An aspartate on a short helix marks this site, with a second aspartate one turn away and a patch of glycines and hydrophobic residues nearby. The target is an oxidoreductase molybdopterin binding domain-containing protein from Halogeometricum, and the binder is a nanobody. Nothing here is measured; every structure and outcome is predicted.

Target sequence: MAQAPTADWGITVVGERQHTVRADDVTEATLTTGRVRVSCASGDRYDATWRGVGVGDLLDGASPPAETTHLVFESDSGYAACVPVGDAIGGLVAVERDGEALAEDESYATRFVAPGVDGARFVKGVERIRALSLPPEADPTEYENLDLDSPEYEKTDA

Starting nanobody: QVQLQESGGGLVQAGGSLRLSCAGSGRILSTNFVAWFRQAPGKEREFVSSIFRLEGSTVYRDSVKGRFTIARDNAANAVYLQMNSLKPEDTAVYYCAALSSEELEWYWGQGTQVTVSS

Folding the sequences together gives this model.
């Protein structure tokens, strides 16, 4: 079977060390598939089957501090979402949606998705994931950049 | 068939300790991401702690760090949660859960009640 073209993507995960996973490092054995509902800002919702690298596996490779409370998912454009670690680790950085590579249909090759996370925080074109240890009084939204000019805004997932 | 069973819950005075155990069928606890969650009456289920599948990193909810310790025993196919310095606000049903490495699907145990009295 001919290998489908893949986009050149890489995800750098920052814990106590840096760990980079690139498209060439991924095999069928390392991919996870999951069905995740996207809840758009419009109020529309849809389910899709996503395939990608598990966030838990990515974070594990970077030796996250035991006190990690949140993960910040960042795109190359500066779009950033800050997600509680308990919600994030059940998700994926997807490279496929409904059996098709994101890079074939979209302007981005990767997308963070997770059950129970708002769709505005499903960051497109994820290039960096940072582990944060926020104190209880911290406001996680201060670590976000959900600018309307970001790739997330430009394409409604409805 | 995947089966998880928690044990070790009970009634304890504030400041006391309990050790929760999660036993699983097959190799589910040794080959997958494992987490403890808890749910107090009338509240949403919340993350407590996890142990990661590849390198065994551990992560803790802020309110339990320094008091709770998660550990995996691969030979016993079990995961433990040692809970020290318990507070009344730790009262909840505690669930062991495993996230499949193949599918994005959580497998849940039945839960074990922890009650911390003043």
């Amino acid at each position: 079977m001919a290998q489908a073209p893949t986009a050149d993507w890489g995800i750098t995960v920052v814990g106590e060390r840096q760990h980079t996973v690139r498209a060439d490092d991924v095999t069928e054995a390392t991919l996870t598939t999951g069905r995740v509902r996207v809840s758009c800002a419009s109020g529309d919702r849809y389910d899709a089957t996503w395939r990608g690298v598990g966030v838990g596996d990515l974070l594990d490779g970077a030796s996250p501090p035991a006190e990690t409370t949140h993960l910040v998912f960042e795109s190359d454009s500066g779009y950033a979402a800050c997600v509680p670690v308990g919600d994030a680790i059940g998700g994926l950085v997807a490279v496929e949606r409904d059996g098709e590579a994101l890079a074939e249909d979209e302007s981005y090759a990767t997308r963070f998705v997770a059950p129970g996370v708002d769709g505005a925080r499903f960051v497109k074109g994820v290039e960096r994931i940072r582990a944060l240890s926020l104190p209880p009084e911290a406001d996680p939204t201060e670590y976000e950049n959900l600018d309307l000019d970001s790739p997330e805004y430009e394409k409604t997932d409805a | 068939q995947v089966q998880l069973q928690e044990s070790g819950g009970g009634l304890v005075q504030a400041g006391g300790s309990l050790r929760l155990s999660c036993a699983g069928s097959g190799r589910i606890l040794s080959t997958n991401f494992v987490a403890w969650f808890r749910q107090a009456p009338g509240k949403e289920r919340e993350f407590v702690s996890s142990i990661f599948r590849l390198e065994g990193s551990t992560v803790y909810r802020d309110s339990v760090k320094g008091r709770f310790t998660i550990a995996r025993d691969n030979a016993a196919n079990a995961v433990y949660l040692q809970m020290n310095s318990l507070k009344p606000e730790d009262t909840a049903v505690y669930y062991c859960a495993a996230l499949s490495s193949e599918e994005l699907e959580w497998y849940w145990g039945q839960g074990t009640q922890v009650t911390v009295s003043s």

Numbering runs sequentially along each chain, without an antibody scheme. Edited residues always belong to the binder. Each variant is built on and compared with the baseline, the best design so far.

## Variant 1

Leu54Asn changes a CDR2 leucine that rests against target Asp57 and hydrogen-bonds through its backbone to target Asp60. With this edit, the binder is predicted to grip the target far worse. No reliable pose emerges; the smaller, polar side chain may support this turn poorly.

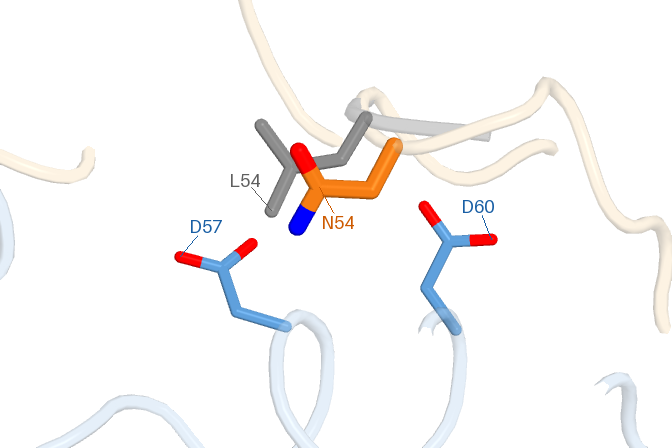
Leu54Asn overlaid on the baseline pose, with the old side chain gray, the new one orange, and target Asp57 and Asp60 blue. Here and below, any dashes link polar atoms that lie close in one sampled model; the text follows the consensus of the predictions, so the two can differ.

## Variant 2

Glu103Ile replaces a CDR3 glutamate that only grazes target Thr32 and Thr33. Edited this way, the binder is expected to bind more strongly. Isoleucine makes equally little contact, so the contacts do not explain the gain. This becomes the baseline.

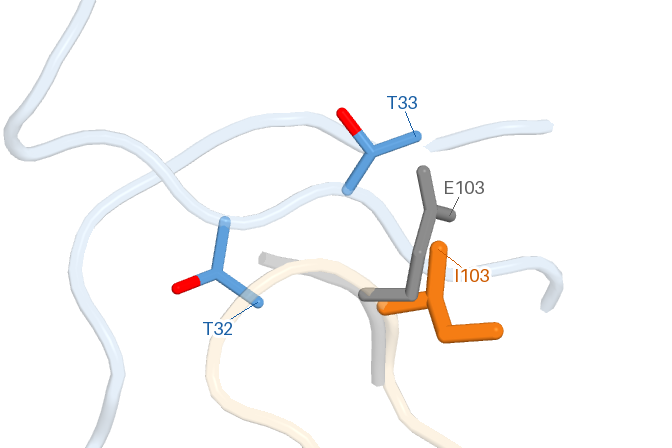
Glu103Ile beside target Thr32 and Thr33.

## Variant 3

Arg53Gly/Glu55Asp alters two CDR2 salt bridges, from Arg53 to target Asp57 and from Glu55 to target Arg17. Predicted binding after these edits is far weaker, and the pose is uncertain. Glycine cannot pair with a carboxylate and aspartate has a shorter reach, so either could be responsible.

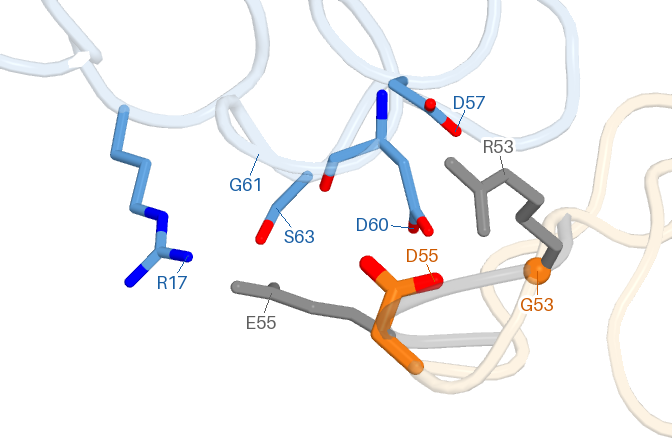
Arg53Gly/Glu55Asp overlaid on the baseline pose, near target Arg17, Asp57 and Asp60.

## Variant 4

Ser57Tyr/Thr58Lys enlarges two CDR2 residues. Ser57 hydrogen-bonds to target Asp60 and touches target Pro64, while Thr58 skims the target loop from Pro64 to Ala66. With both edits, the modelled grip is far worse. No dependable pose results, perhaps because of crowding against that loop.

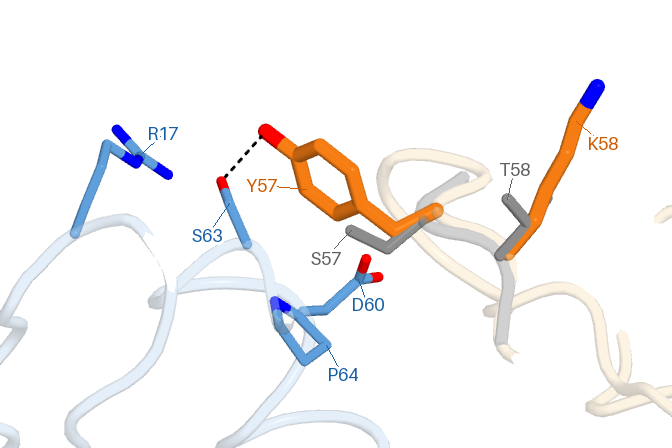
Ser57Tyr/Thr58Lys with target Asp60, Ser63 and Pro64.

## Variant 5

Phe33Tyr/Ser57Val adds a hydroxyl to the CDR1 ring touching target Ile89 and removes the one bonded to target Asp60. So edited, the binder is predicted to bind much less strongly. Its placement is unresolved, and the two effects cannot be separated.

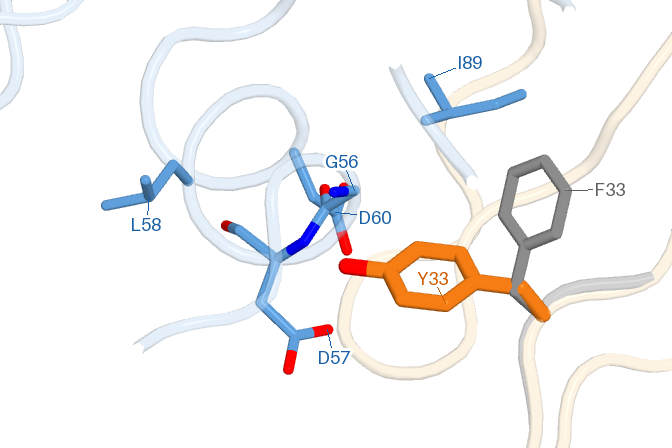
Phe33Tyr overlaid on the baseline pose, near target Asp57, Asp60 and Ile89.

## Variant 6

Ser101Leu replaces a CDR3 serine whose backbone hydrogen-bonds to target Thr32. Computed binding afterward is far weaker, with no trustworthy pose. The bulkier leucine may keep the loop from settling against the target strand.

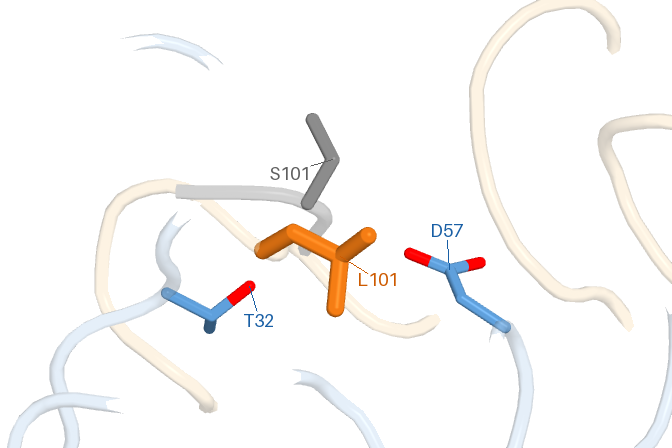
Ser101Leu overlaid on the baseline pose, with target Thr32 and Asp57.

## Variant 7

Phe52Asn/Ser101Leu pairs that same edit with removal of a CDR2 ring lying on target Gly56, Leu59, Asp60 and Ile89. With this pair, the binder is predicted to hold the target far worse. The pose is again unclear. Ser101Leu alone causes a large loss, so this says little about asparagine.

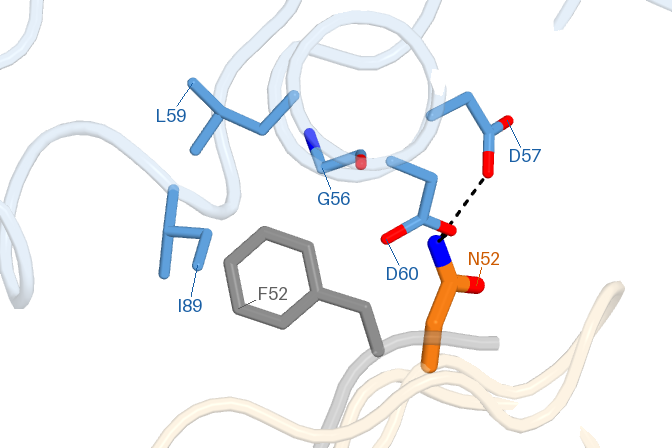
Phe52Asn with target Gly56, Leu59, Asp60 and Ile89.

## Variant 8

Leu54Lys/Gly56Lys puts two positive charges in CDR2, where the leucine contacts target Asp57 and Asp60 and the glycine just brushes the latter. If both are made, the binder is expected to bind much less strongly. No convincing pose appears. Opposite charge seems insufficient here, and the turn may depend on glycine's flexibility or leucine's shape.

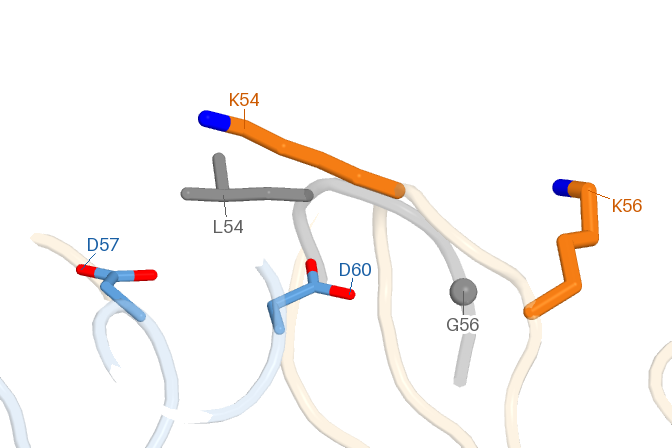
Leu54Lys/Gly56Lys beside target Asp57 and Asp60.

## Variant 9

Leu99Tyr changes a CDR3 leucine that sits against target Gly90. Predicted binding after the edit is far weaker. The new contacts are uncertain, but a rigid ring plausibly lacks room so close to the target backbone.

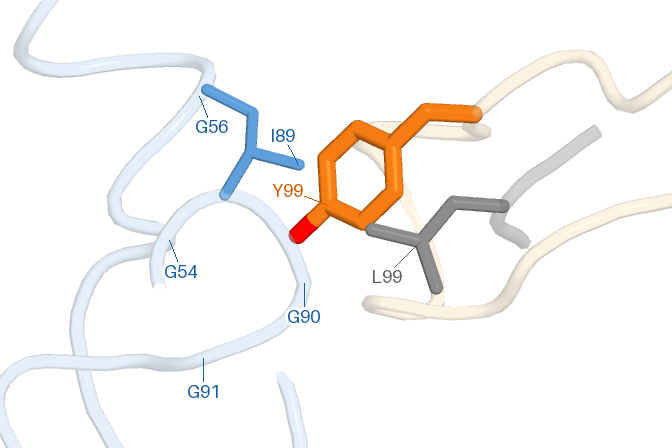
Leu99Tyr with target Ile89, Gly90 and Gly91.

## Variant 10

Ser57Lys changes only the serine that meets target Asp60 and Pro64. With lysine there, the binder is predicted to grip far worse. It finds no reliable pose, which suggests that a long side chain fits badly despite the nearby acid.

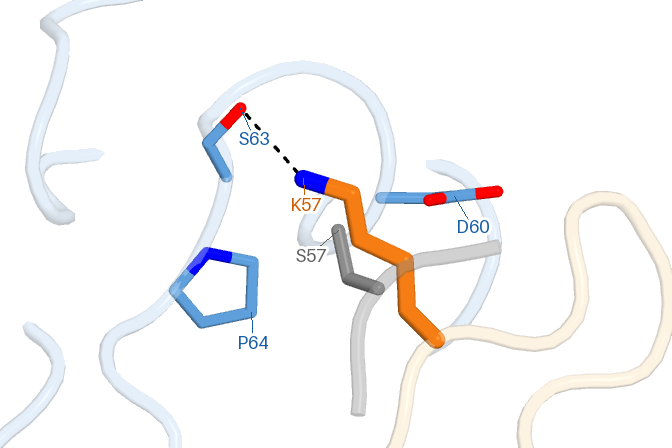
Ser57Lys with target Asp60, Ser63 and Pro64.

## Variant 11

Glu55Ser/Ile103Val removes a glutamate that pairs with target Arg17 but lies near the like charge of target Asp60, and trims the isoleucine grazing target Thr32 and Thr33. Edited this way, the binder is expected to bind about as strongly.

Ser55 keeps the backbone bond to target Asp60 and adds one from its hydroxyl, while binder Ser57 loses its bonds to that aspartate. Val103 remains peripheral. Relief of repulsion may offset the lost salt bridge. The baseline stays, carrying only Glu103Ile.

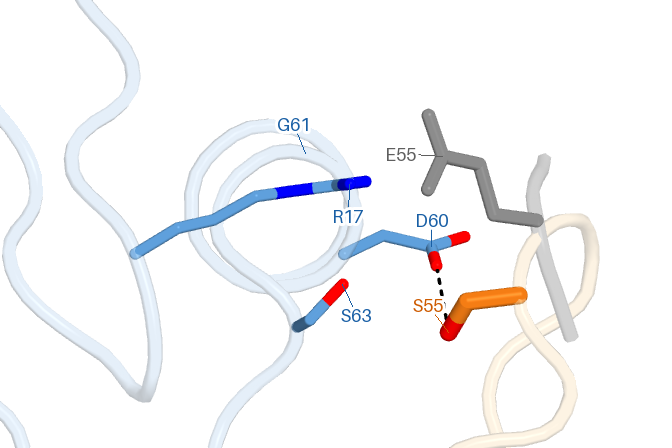
Glu55Ser with target Arg17 and Asp60.

## Variant 12

Phe52Lys/Leu104His replaces the ring lying on the target's Asp60 helix and a CDR3 leucine nestled among target Thr32, Gly34, Gly90, Gly91 and Leu92. That leucine also bonds backbone to backbone with target Thr33. Modelled binding after these edits is far weaker, with no settled pose. Burying a polar group at either position could be costly.

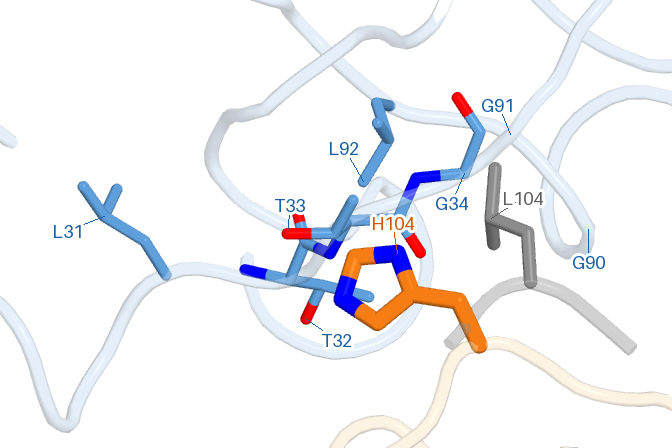
Leu104His overlaid on the baseline pose, among target Thr33, Gly34, Gly90, Gly91 and Leu92.

## Variant 13

Phe33His/Glu55Ser changes the ring touching target Ile89 and again removes the glutamate between target Arg17 and Asp60. With these edits, the binder is predicted to grip the target better.

His33 lies against target Gly56 and Asp60 and hydrogen-bonds to both the backbone and side chain of target Asp57. Ser55 again takes over from binder Ser57 in bonding to target Asp60, and binder Leu99 and Trp106 now cover target Ile89. Hydrogen-bond donors probably suit this acidic helix. Variant 11 hints that histidine matters, though neither edit is tested alone. Both enter the baseline.

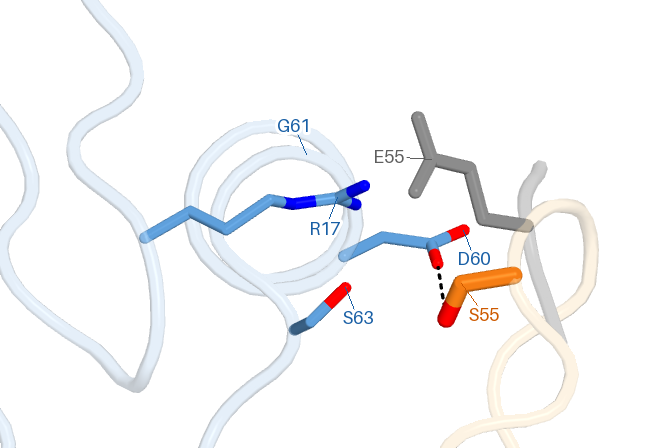
Glu55Ser near target Arg17, Asp60 and Ser63.

## Variant 14

Leu104Met lengthens the side chain seated between target Gly34 and the Gly90 to Leu92 stretch. If so edited, the binder is expected to bind about as strongly. Methionine keeps the backbone bond to target Thr33 and trades contact with target Thr32 for Val36 and Pro115. The patch apparently accepts either hydrophobic chain. The baseline keeps leucine.

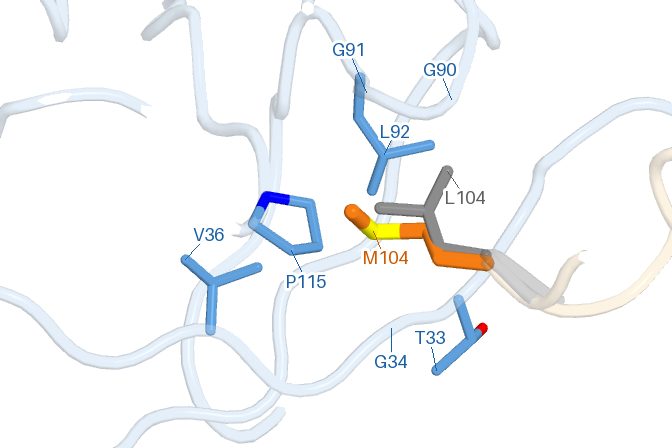
Leu104Met with target Thr33, Val36, Leu92 and Pro115.

## Variant 15

Phe52Arg/Ser57Trp replaces the ring spanning target Gly56, Leu59, Asp60, Pro64 and Ile89, and the serine touching target Pro64. Predicted binding afterward is far weaker.

Arg52 forms salt bridges with target Asp57 and Asp60, and Trp57 spreads across target Leu59, Pro64, Thr68, Val85 and Ile89. However, binder His33 loses its hydrogen bonds to target Asp57. The large newcomers may displace a better arrangement even as they add contacts.

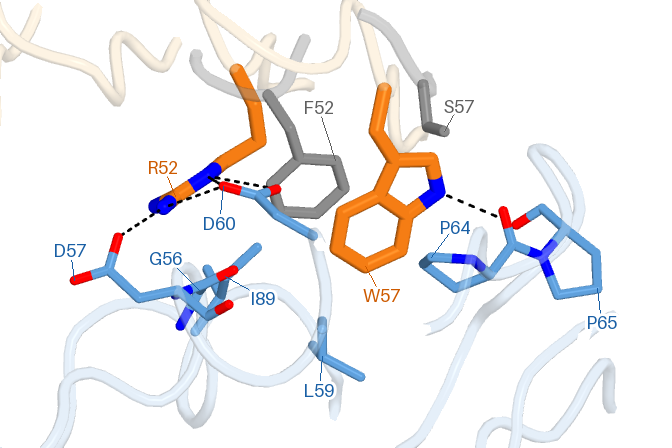
Phe52Arg/Ser57Trp with target Asp57, Asp60, Pro64 and Ile89.

## Variant 16

Ser57Leu/Trp106Asn changes the serine against target Pro64 and a CDR3 tryptophan covering target Ile89 and Gly90. With this pair, the computed grip is far worse. Leu57 meets target Ser63 instead, and Asn106 scarcely reaches target Gly90. Lost hydrophobic cover, extra bulk at position 57, or both may be responsible.

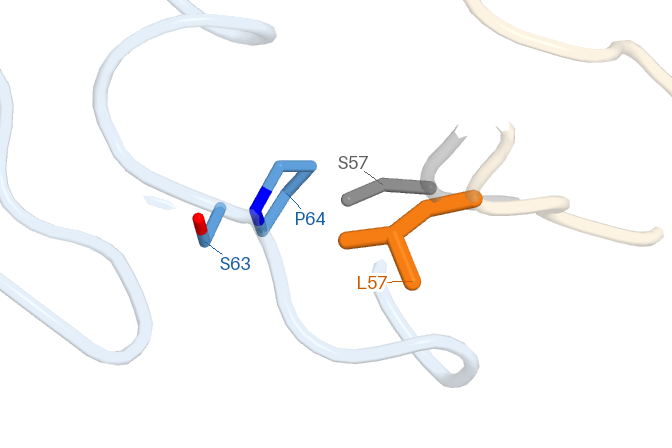
Ser57Leu beside target Ser63 and Pro64.

## Variant 17

Ser50Ala/Phe52Leu alters a CDR2 serine at the fringe of target Ile89 and the ring lying along the target's Asp60 helix. Edited this way, the binder is predicted to bind more strongly.

Ala50 stays marginal. Leu52 retains target Leu59, Asp60 and Pro64 but releases Gly56 and Ile89. Binder Leu54 now leans on target Asp60, and framework Tyr60 gains a backbone bond with target Thr68. A smaller hydrophobic residue may let the surfaces seat better, although neither edit is isolated. Both are kept.

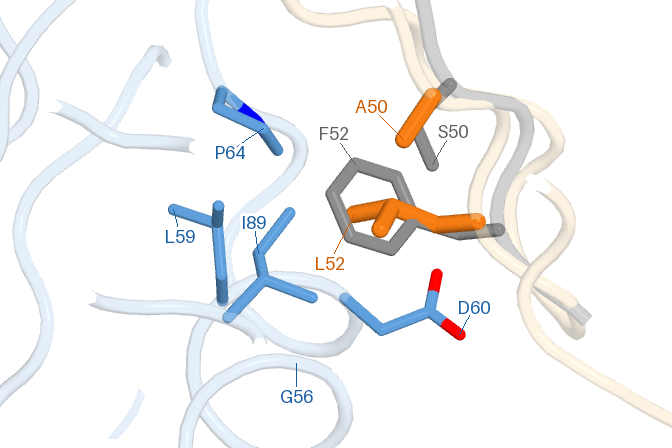
Ser50Ala/Phe52Leu with target Leu59, Asp60, Pro64 and Ile89.

## What the target wants

The best design carries Phe33His/Ser50Ala/Phe52Leu/Glu55Ser/Glu103Ile. It has a confidently modelled interface and is predicted to bind far better than the start.

Final nanobody: QVQLQESGGGLVQAGGSLRLSCAGSGRILSTNHVAWFRQAPGKEREFVSAILRLSGSTVYRDSVKGRFTIARDNAANAVYLQMNSLKPEDTAVYYCAALSSEILEWYWGQGTQVTVSS

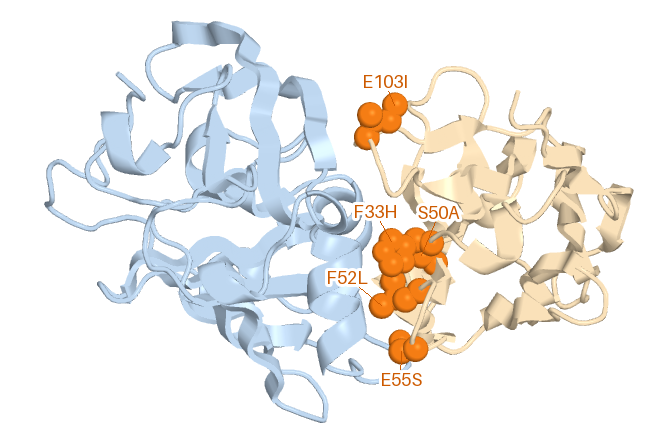
The whole final complex, with the target pale blue, the binder pale orange, and side chains that differ from the start as orange spheres.

The predictions favor well-placed donors around target Asp57 and Asp60: binder His33 and Arg53 for the first, and Ser55 and the CDR2 backbone for the second. Beside them, they favor leucines at binder positions 52 and 54, with a small alanine at 50.

Across target Ile89 to Leu92, they favor hydrophobic cover from binder Leu99, Trp106, and leucine or methionine at 104, while the CDR3 backbone bonds to target Thr32 and Thr33. Isoleucine is preferred to glutamate at binder position 103. Binder Phe47, Val59, Tyr60, Asp62 and Lys65 extend the interface but remain untested.

The clearest edits to avoid, each unfavorable alone, are asparagine at 54, lysine at 57, tyrosine at 99 and leucine at 101. Combined edits also caution, less firmly, against other enlargements at 57, polar or charged residues at 52, and adding positive charge simply because the target helix is acidic.